Side-chain substitutions in a minibinder against a VapC family toxin

The target was a type II toxin-antitoxin system VapC family toxin from a Rhodospirillaceae bacterium.

Target sequence: MTFIIDASVALKWYVEEEDSETARKLLQDTSRLEAPDLIIPEVTNFVWKKWRQHEFTQVQAESTVSSIMRLFETIHSSKTLSGHALNLSLTLDHPAYDCFYLACAEIRGAILVTADMKFHDKVKSSQFGDIVSSLDDLL

Starting minibinder sequence: NNRLWRQLVLRLTPISGRIHKVENARVAAEAAGGPPGLVAALQREEDALNAEWAREIAKFMAEDEERERRDRRTGRSSSRQ

Computed backbone of the complex, before any changes:
Amino acid sequence: MTFIIDASVALKWYVEEEDSETARKLLQDTSRLEAPDLIIPEVTNFVWKKWRQHEFTQVQAESTVSSIMRLFETIHSSKTLSGHALNLSLTLDHPAYDCFYLACAEIRGAILVTADMKFHDKVKSSQFGDIVSSLDDLL
Amino acid sequence: NNRLWRQLVLRLTPISGRIHKVENARVAAEAAGGPPGLVAALQREEDALNAEWAREIAKFMAEDEERERRDRRTGRSSSRQ
């Protein structure tokens, strides 16, 4: 089974929040984990915010950034996704950044796992509902 | 080799959770005008936890370098970037 992971799920691997234990089970699973390369700048911005809020030290922020790309079997280039992501964005009337993740899932024949319930619910009610999952529904 | 990296993240996250709890307690004690000794003790605990985090990273990096040296000797290498 191949899962496309967005930043909302991946960030839970690095914090102790309610959903974090469930998200960490994906790291323990033998399933393939893949993501668009947009996950890298998204995680980078998240750790900067955590550092500003005094929730991460500089060492924790640097460690998170250096480890995130190592957790995935494949990081897909935005170059290969952008045309499909735009089509999804226009179809769903939704900002393109989220649609890169959905495009990756569709092209890969994989399931997008997201903790962003607003995006999840929108996609779930669309023609793409079979390729999106929340953490609760997945595990 | 993403398996080793996944295991590292799983080991580090409980340490990160302890750091977060101690930092929150220190910030709350400072904001409430708490005893200087309490604030100092929480700062020392926070510093010790950050050192524990750094030691785990250093251990992993040494282990990963040794694995890569072994793989080069045997002609096997990670296909991950």

Every structure and outcome here reflects a computed view of the interface, and none was measured in a laboratory.

The first variant, R3L+R6W, was predicted to be deleterious relative to the starting design. In the binder's first helix, Arg3 had only grazed target Asp29, whereas Arg6 had lain against target Leu27, Leu33 and Leu71, hydrogen-bonded to the Leu71 backbone and formed a salt bridge with Glu73. The variant could not be placed reliably on the target. Tryptophan cannot supply that salt bridge, a plausible cause, although the substitutions were not separated.

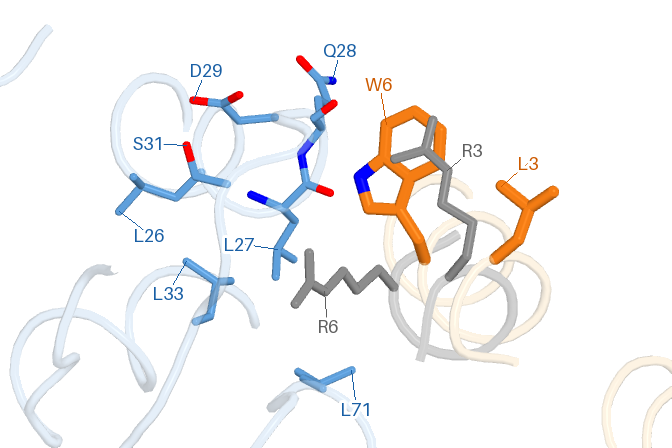
R3L+R6W laid onto the earlier pose, with old side chains gray, new ones orange and target residues, including Leu27, Asp29, Leu33 and Leu71, blue. Only one of the repeated predictions is pictured each time, with dashes for its possible hydrogen bonds; a bond that most other predictions lack is treated as absent in the text.

I19N, also in the first helix, was expected to hurt. Binder Ile19 had made only glancing contact with target Gln60, yet with asparagine there the binding arrangement became uncertain. The contacts did not explain this, though asparagine's poor fit to helices may have mattered.

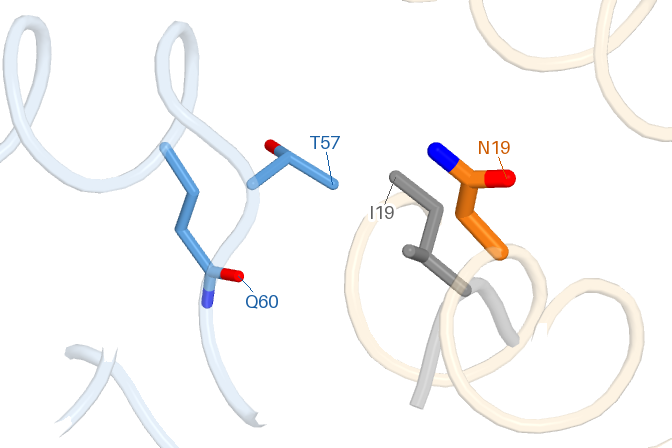
I19N beside target Thr57 and Gln60.

R6P+W53L was predicted to be strongly deleterious. It removed binder Arg6 together with Trp53, which had rested on target Val59, Gln60 and Ser63 from the second helix, and no dependable complex emerged. Proline tends to break helices and leucine covers less surface than tryptophan, so both helices may have lost support.

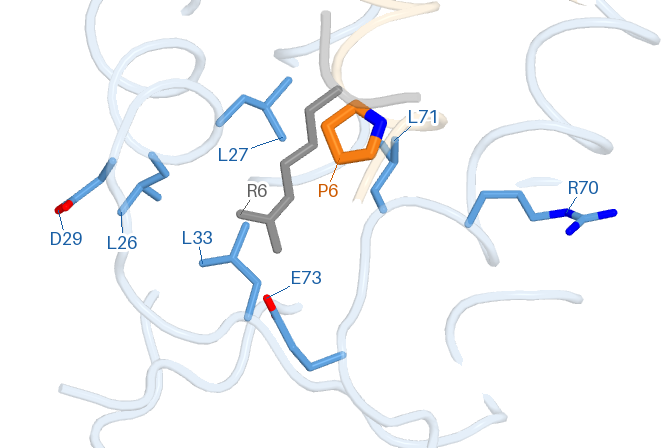
R6P laid onto the earlier pose, near target Leu27, Leu33, Leu71 and Glu73.

For R80K, the prediction was neutral. Neither arginine nor lysine kept a consistent contact with the target from this loop near the binder's end, and the positive charge was preserved. The starting design remained the current lead.

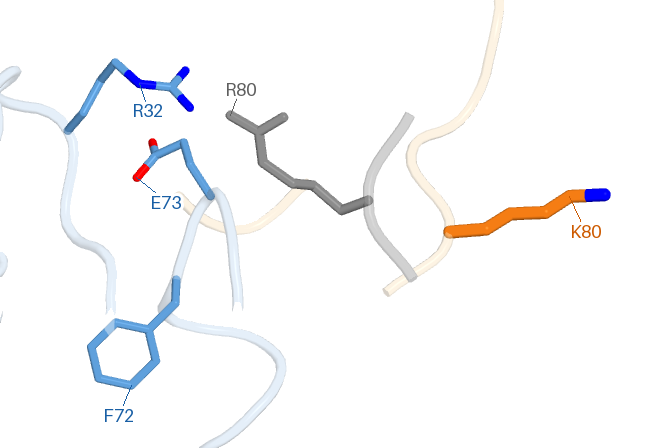
R80K with target Arg32, Phe72 and Glu73.

N2Q+R6K was expected to hurt. Binder Asn2 had touched target Leu71 and hydrogen-bonded to Glu73, the salt-bridge partner of binder Arg6. Both substitutions were conservative, yet the variant had no clear placement. Lysine keeps the charge but lacks arginine's broad hydrogen-bonding group, and glutamine is longer than asparagine, so either could have upset the geometry.

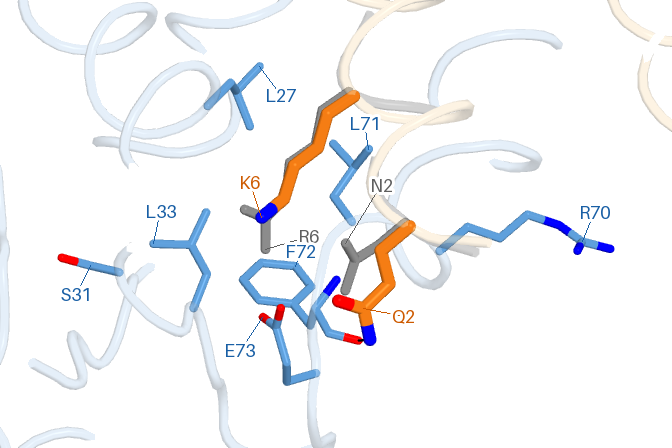
N2Q+R6K near target Leu27, Leu33, Leu71 and Glu73.

A large deleterious effect was predicted for L10D+N50Y. Binder Leu10 had nestled against target Arg24, Leu27 and Gln28, while Asn50, in the second helix, had only brushed target Thr57. The new contacts could not be assigned with confidence. Burying a short, charged aspartate in place of leucine would probably be costly, though the bulky tyrosine may have contributed.

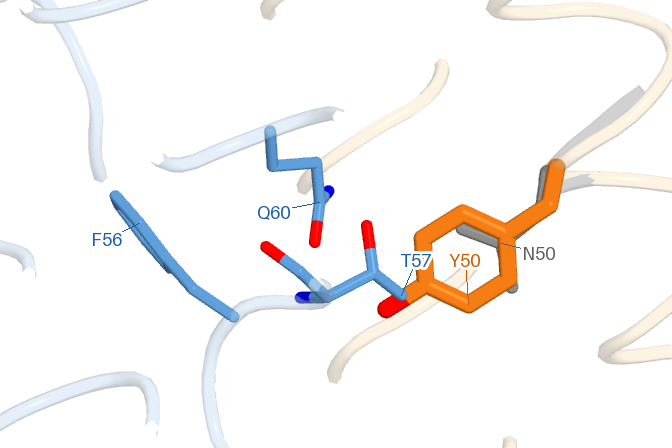
N50Y laid onto the earlier pose, beside target Phe56, Thr57 and Gln60.

T13M+I19D was predicted to be deleterious. Binder Thr13, midway along the first helix, had hydrogen-bonded to the backbone of target Trp13 and touched Tyr14, Val15, Glu16 and Arg24. Methionine has no hydroxyl for that bond, and aspartate again made binder position 19 polar. Either might explain why no reliable arrangement was found.

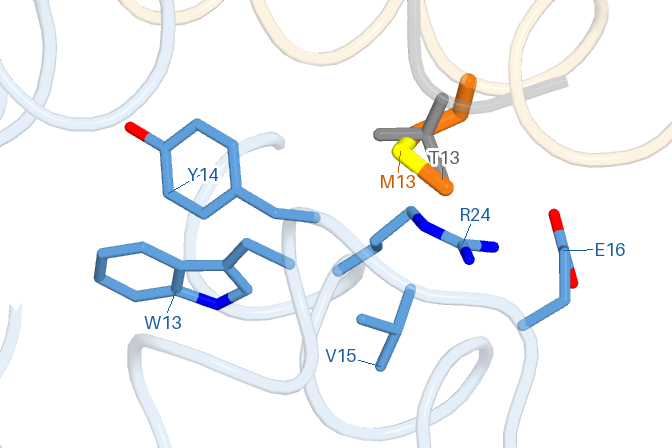
T13M with target Trp13, Tyr14, Val15, Glu16 and Arg24.

T13S was expected to make little difference. Binder Ser13 kept the bond to the target Trp13 backbone and added one to Arg24, but gave up threonine's packing. Elsewhere, binder Val9 lost touch with target Trp13, and binder Ser16 lost its bond to target Gln60. Gains and losses apparently balanced, and the current lead was unchanged.

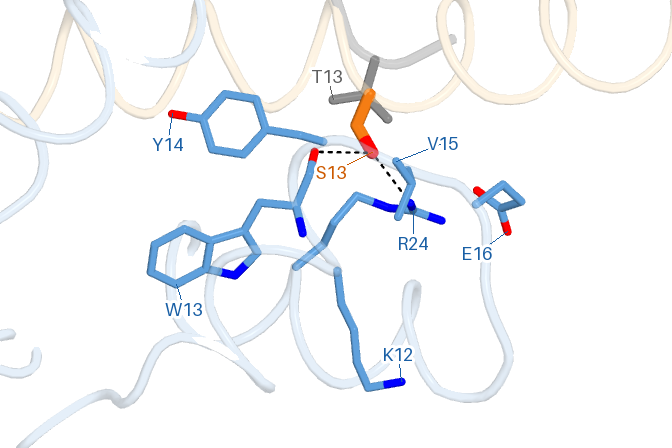
T13S among target Trp13, Tyr14, Glu16 and Arg24.

The prediction for V9L was deleterious. From the first helix, binder Val9 had fitted among target Trp13, Tyr14, Leu27 and Leu71, and the leucine variant gave no trustworthy complex. Since leucine is also hydrophobic, the likely problem was its size or shape in a snug space.

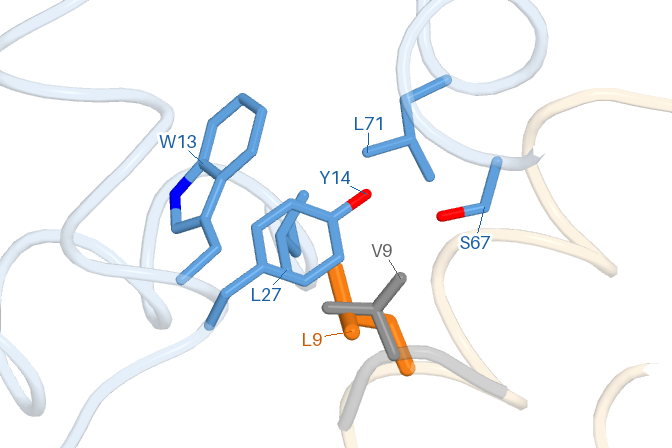
V9L surrounded by target Trp13, Tyr14, Leu27 and Leu71.

W5I+S16H, both in the first helix, was expected to hurt. Binder Trp5 had lain across target Ser67 and Arg70, and binder Ser16 had hydrogen-bonded to target Gln60. The variant's position on the target was uncertain. Isoleucine lacks the flat ring that suits an arginine neighbor, and histidine needs more room than serine, so either could have been responsible.

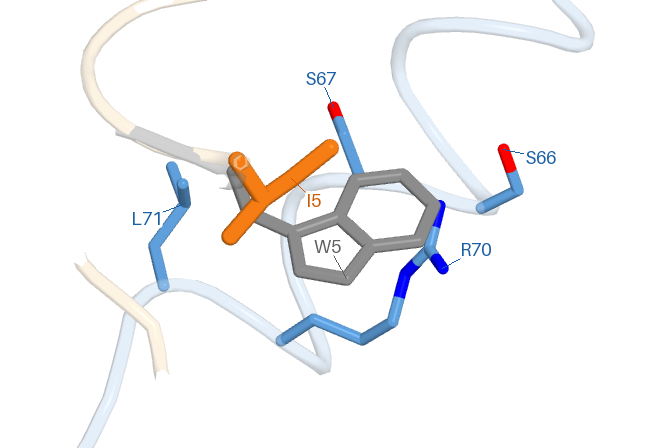
W5I beside target Ser66, Ser67, Arg70 and Leu71.

N2I+E23R was predicted to be beneficial and became the current lead. Binder Ile2 lay against target Leu71 and Glu73, without asparagine's hydrogen bond. Farther along the first helix, Glu23 had touched target His54, whereas Arg23 rested on target Glu55 and bonded to its backbone. Binder Ser16 switched its bond from target Gln60 to the Tyr14 backbone, and binder His20 left target Glu55. Replacing a negative charge with a positive one beside a glutamate may have helped, as may the nonpolar surface of Ile2, but neither was tested alone.

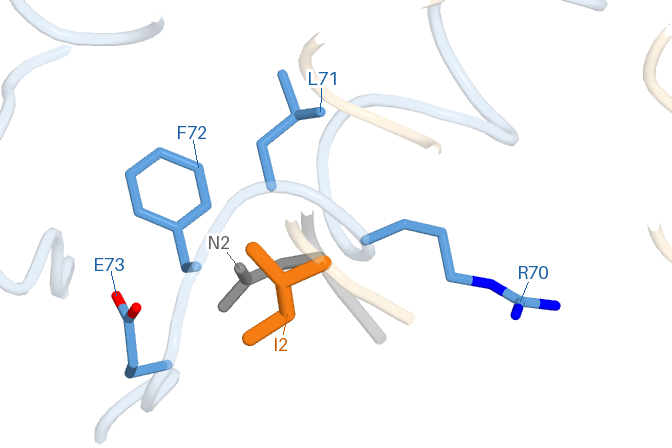
N2I with target Arg70, Leu71, Phe72 and Glu73.

Against this new lead, R23L+I57K was predicted to be neutral and was not kept. Binder Leu23 touched target His54 and Glu55 without arginine's backbone bond. In the second helix, Ile57 had rested on target Ser63, which Lys57 scarcely reached. Binder Thr13 regained packing against target Tyr14, Val15 and Glu16, while binder Ser16 lost its Tyr14 bond. A positive charge at position 23 therefore seemed dispensable.

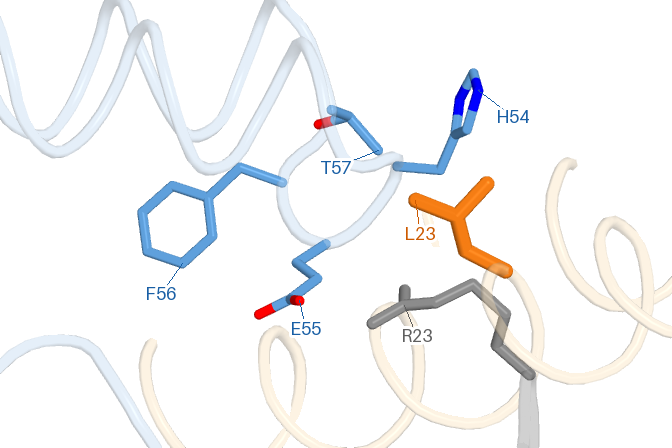
R23L near target His54, Glu55, Phe56 and Thr57.

R6H+L10R was expected to hurt. Of the former partners of binder Arg6, His6 kept only target Leu27, touching it and bonding to its backbone, while Arg10 made no lasting contact where Leu10 had packed. The binder shifted: its Ile2 moved from target Leu71 and Glu73 to Leu27, Asp29 and Leu33, and its Trp5 left target Arg70. This suggested that the original pair helped hold the first helix in register.

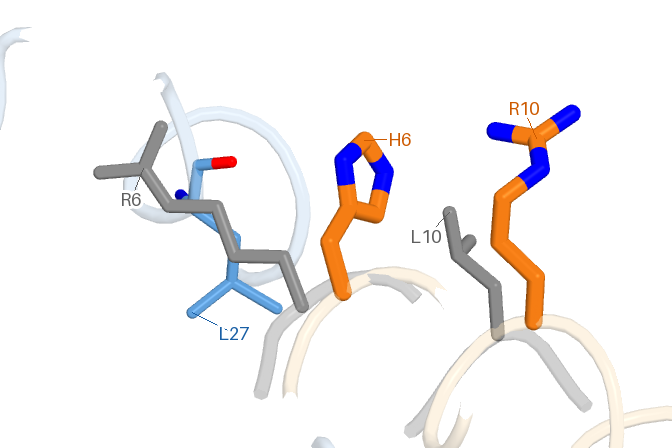
R6H+L10R near target Leu27, with the old binder laid onto the new pose.

On its own, R6Q was predicted to be deleterious. Binder Gln6 still touched target Leu27 and bonded to the Leu71 backbone, but the Glu73 salt bridge and the packing against Leu33 and Leu71 were gone. This variant isolated position 6, and suggested that arginine suited it through a combination of reach, charge and hydrogen bonding.

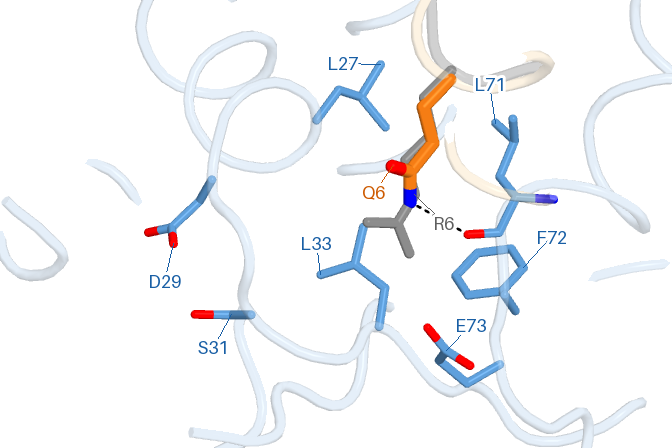
R6Q with target Leu27, Leu33, Leu71 and Glu73.

T13S, now made on the lead carrying N2I+E23R, was expected to help and was carried forward. Binder Ser13 preserved the bond to the target Trp13 backbone and the contact with Arg24, and added a hydrogen bond to Arg24. Packing was lost between binder Val9 and target Trp13, and between binder Trp53 and target Ser63. In this background Thr13 had already lacked its contacts with target Tyr14, Val15 and Glu16, so serine perhaps had less to give up than before. A substitution that is neutral in one design can be worth retesting in another.

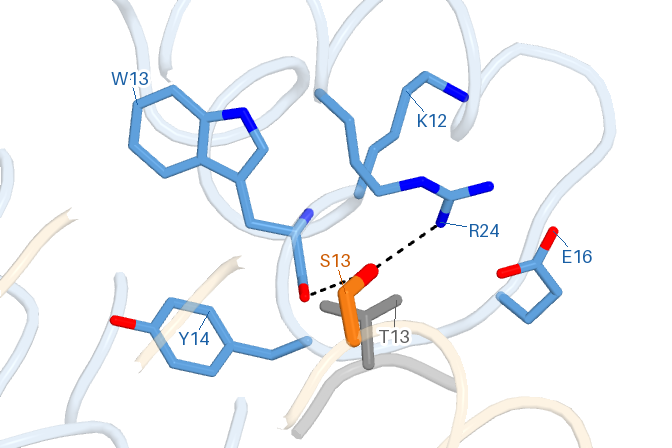
T13S beside target Lys12, Trp13, Tyr14, Glu16 and Arg24.

S16K+W53Y was predicted to be neutral, leaving the current lead in place. Binder Lys16 kept serine's bond to the target Tyr14 backbone and also reached Phe56 and Gln60. Binder Tyr53 retained tryptophan's contact with target Gln60 and its bond to Ser63, and added Val59. However, binder Ser13 traded its bond to target Trp13 for one to Glu16, and binder Arg23 lost hold of target Glu55, which may have offset the gains.

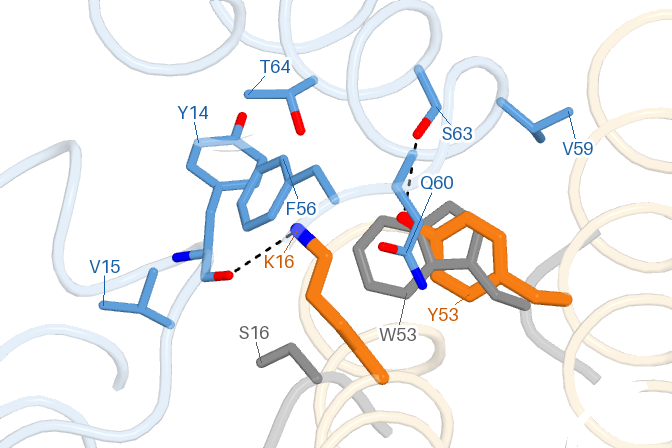
S16K+W53Y with target Tyr14, Phe56, Val59, Gln60 and Ser63.

S13A+R23S was expected to hurt. Binder Ala13 still touched target Arg24 but, having no hydroxyl, bonded to neither Arg24 nor the Trp13 backbone. Binder Ser23 bonded to the backbone of target His54 instead of Glu55. Binder Ser16 and Ile19 gained contact with target Gln60, as did binder His20 with target Glu55, while binder Ile57 left target Ser63. The missing hydroxyl was a plausible cause, though the shorter side chain at position 23 could not be excluded.

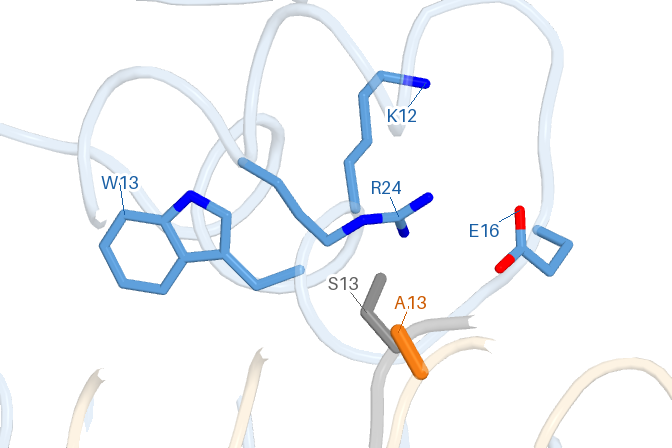
S13A near target Lys12, Trp13, Glu16 and Arg24.

W53Y+I57Y was predicted to be strongly beneficial and became the current lead. Binder Trp53 had touched target Gln60 and bonded to Ser63; Tyr53 kept that bond while lying across Val59, Gln60 and Ser63. One helical turn along, binder Tyr57 preserved isoleucine's contact with target Ser63 and added a hydrogen bond to Ser66. Binder Ser13 and Asn50 stopped packing against target Arg24 and Thr57, respectively, and binder Ser16 lost its bond to target Tyr14. Tyrosine's ring and hydroxyl probably suited this serine-bearing target helix. W53Y had been neutral alongside S16K, hinting at a role for Tyr57 or the pairing, but neither tyrosine was tested alone.

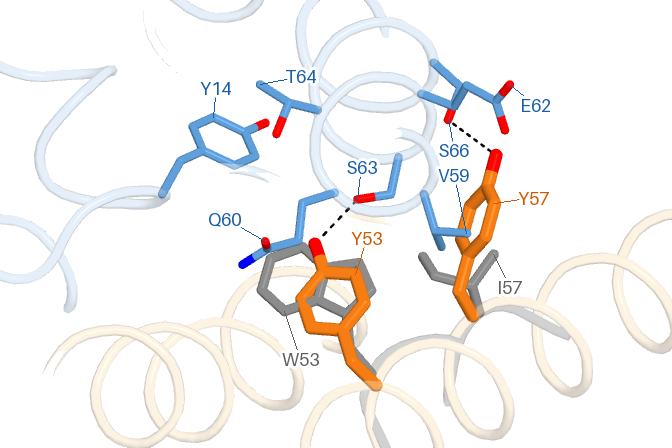
W53Y+I57Y against target Val59, Gln60, Ser63 and Ser66.

L10I+Y53M was predicted to be deleterious. Binder Ile10 kept leucine's contacts with target Leu27 and Gln28 but missed Arg24. Binder Met53 touched only target Gln60, losing Val59 and both the packing and the bond at Ser63. Isoleucine branches closer to the backbone than leucine, and methionine has neither ring nor hydroxyl, so hydrophobicity alone appeared insufficient at one or both sites.

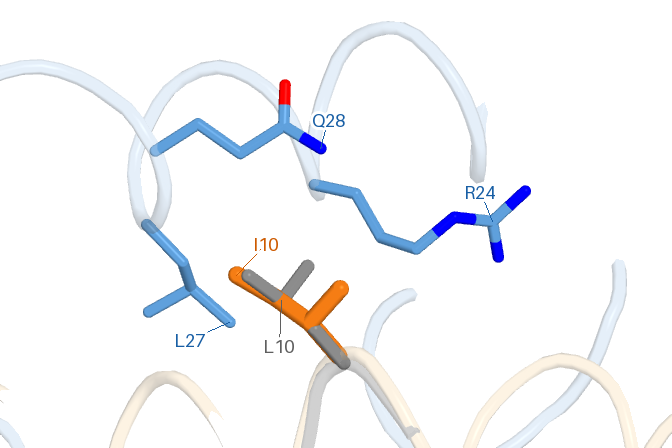
L10I beside target Arg24, Leu27 and Gln28.

The best design overall carried N2I+T13S+E23R+W53Y+I57Y. It was predicted to be far better than the starting design, and its interface was modelled with confidence.

Final sequence: NIRLWRQLVLRLSPISGRIHKVRNARVAAEAAGGPPGLVAALQREEDALNAEYAREYAKFMAEDEERERRDRRTGRSSSRQ

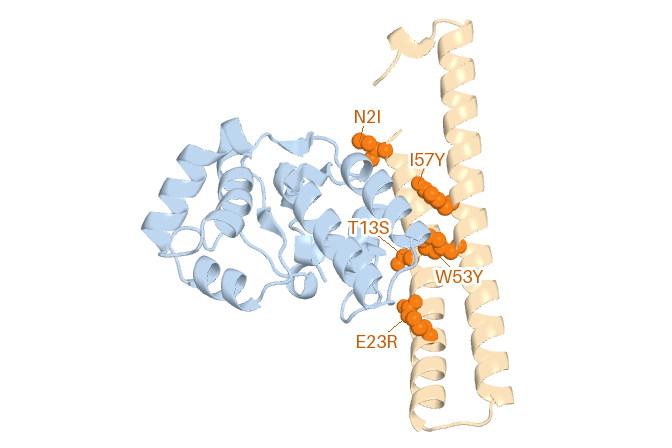
The whole final complex, with the target pale blue, the binder pale orange and the side chains that differ from the start as orange spheres.

Against this target, the predictions favored a first helix anchored on the hydrophobic patch around target Leu27 and Leu71. Binder position 6 called for arginine, which spanned the leucines and paired with target Glu73. Beside it, the preferred designs kept a compact valine at 9, leucine at 10 and tryptophan at 5, the last against target Ser67 and Arg70. Position 13 favored a small hydroxyl side chain, with serine bonding to the target Trp13 backbone and Arg24, and binder Ser16 supplied a bond to target Gln60 in the final model. Binder Ile2 and Arg23 were favored as a pair, though position 23 also tolerated leucine in one combination. On the second helix, the predictions favored tyrosines at 53 and 57 together, covering target Val59, Gln60 and Ser63 and bonding to Ser63 and Ser66.

The predictions most directly disfavored shortening and neutralizing binder Arg6, enlarging Val9 to leucine, and replacing Ile19 with asparagine despite its scant target contact. Combined substitutions also argued, less directly, against proline in the first helix, a charge at position 10, loss of the hydroxyl at 13, and loss of the aromatic rings at 5 and 53.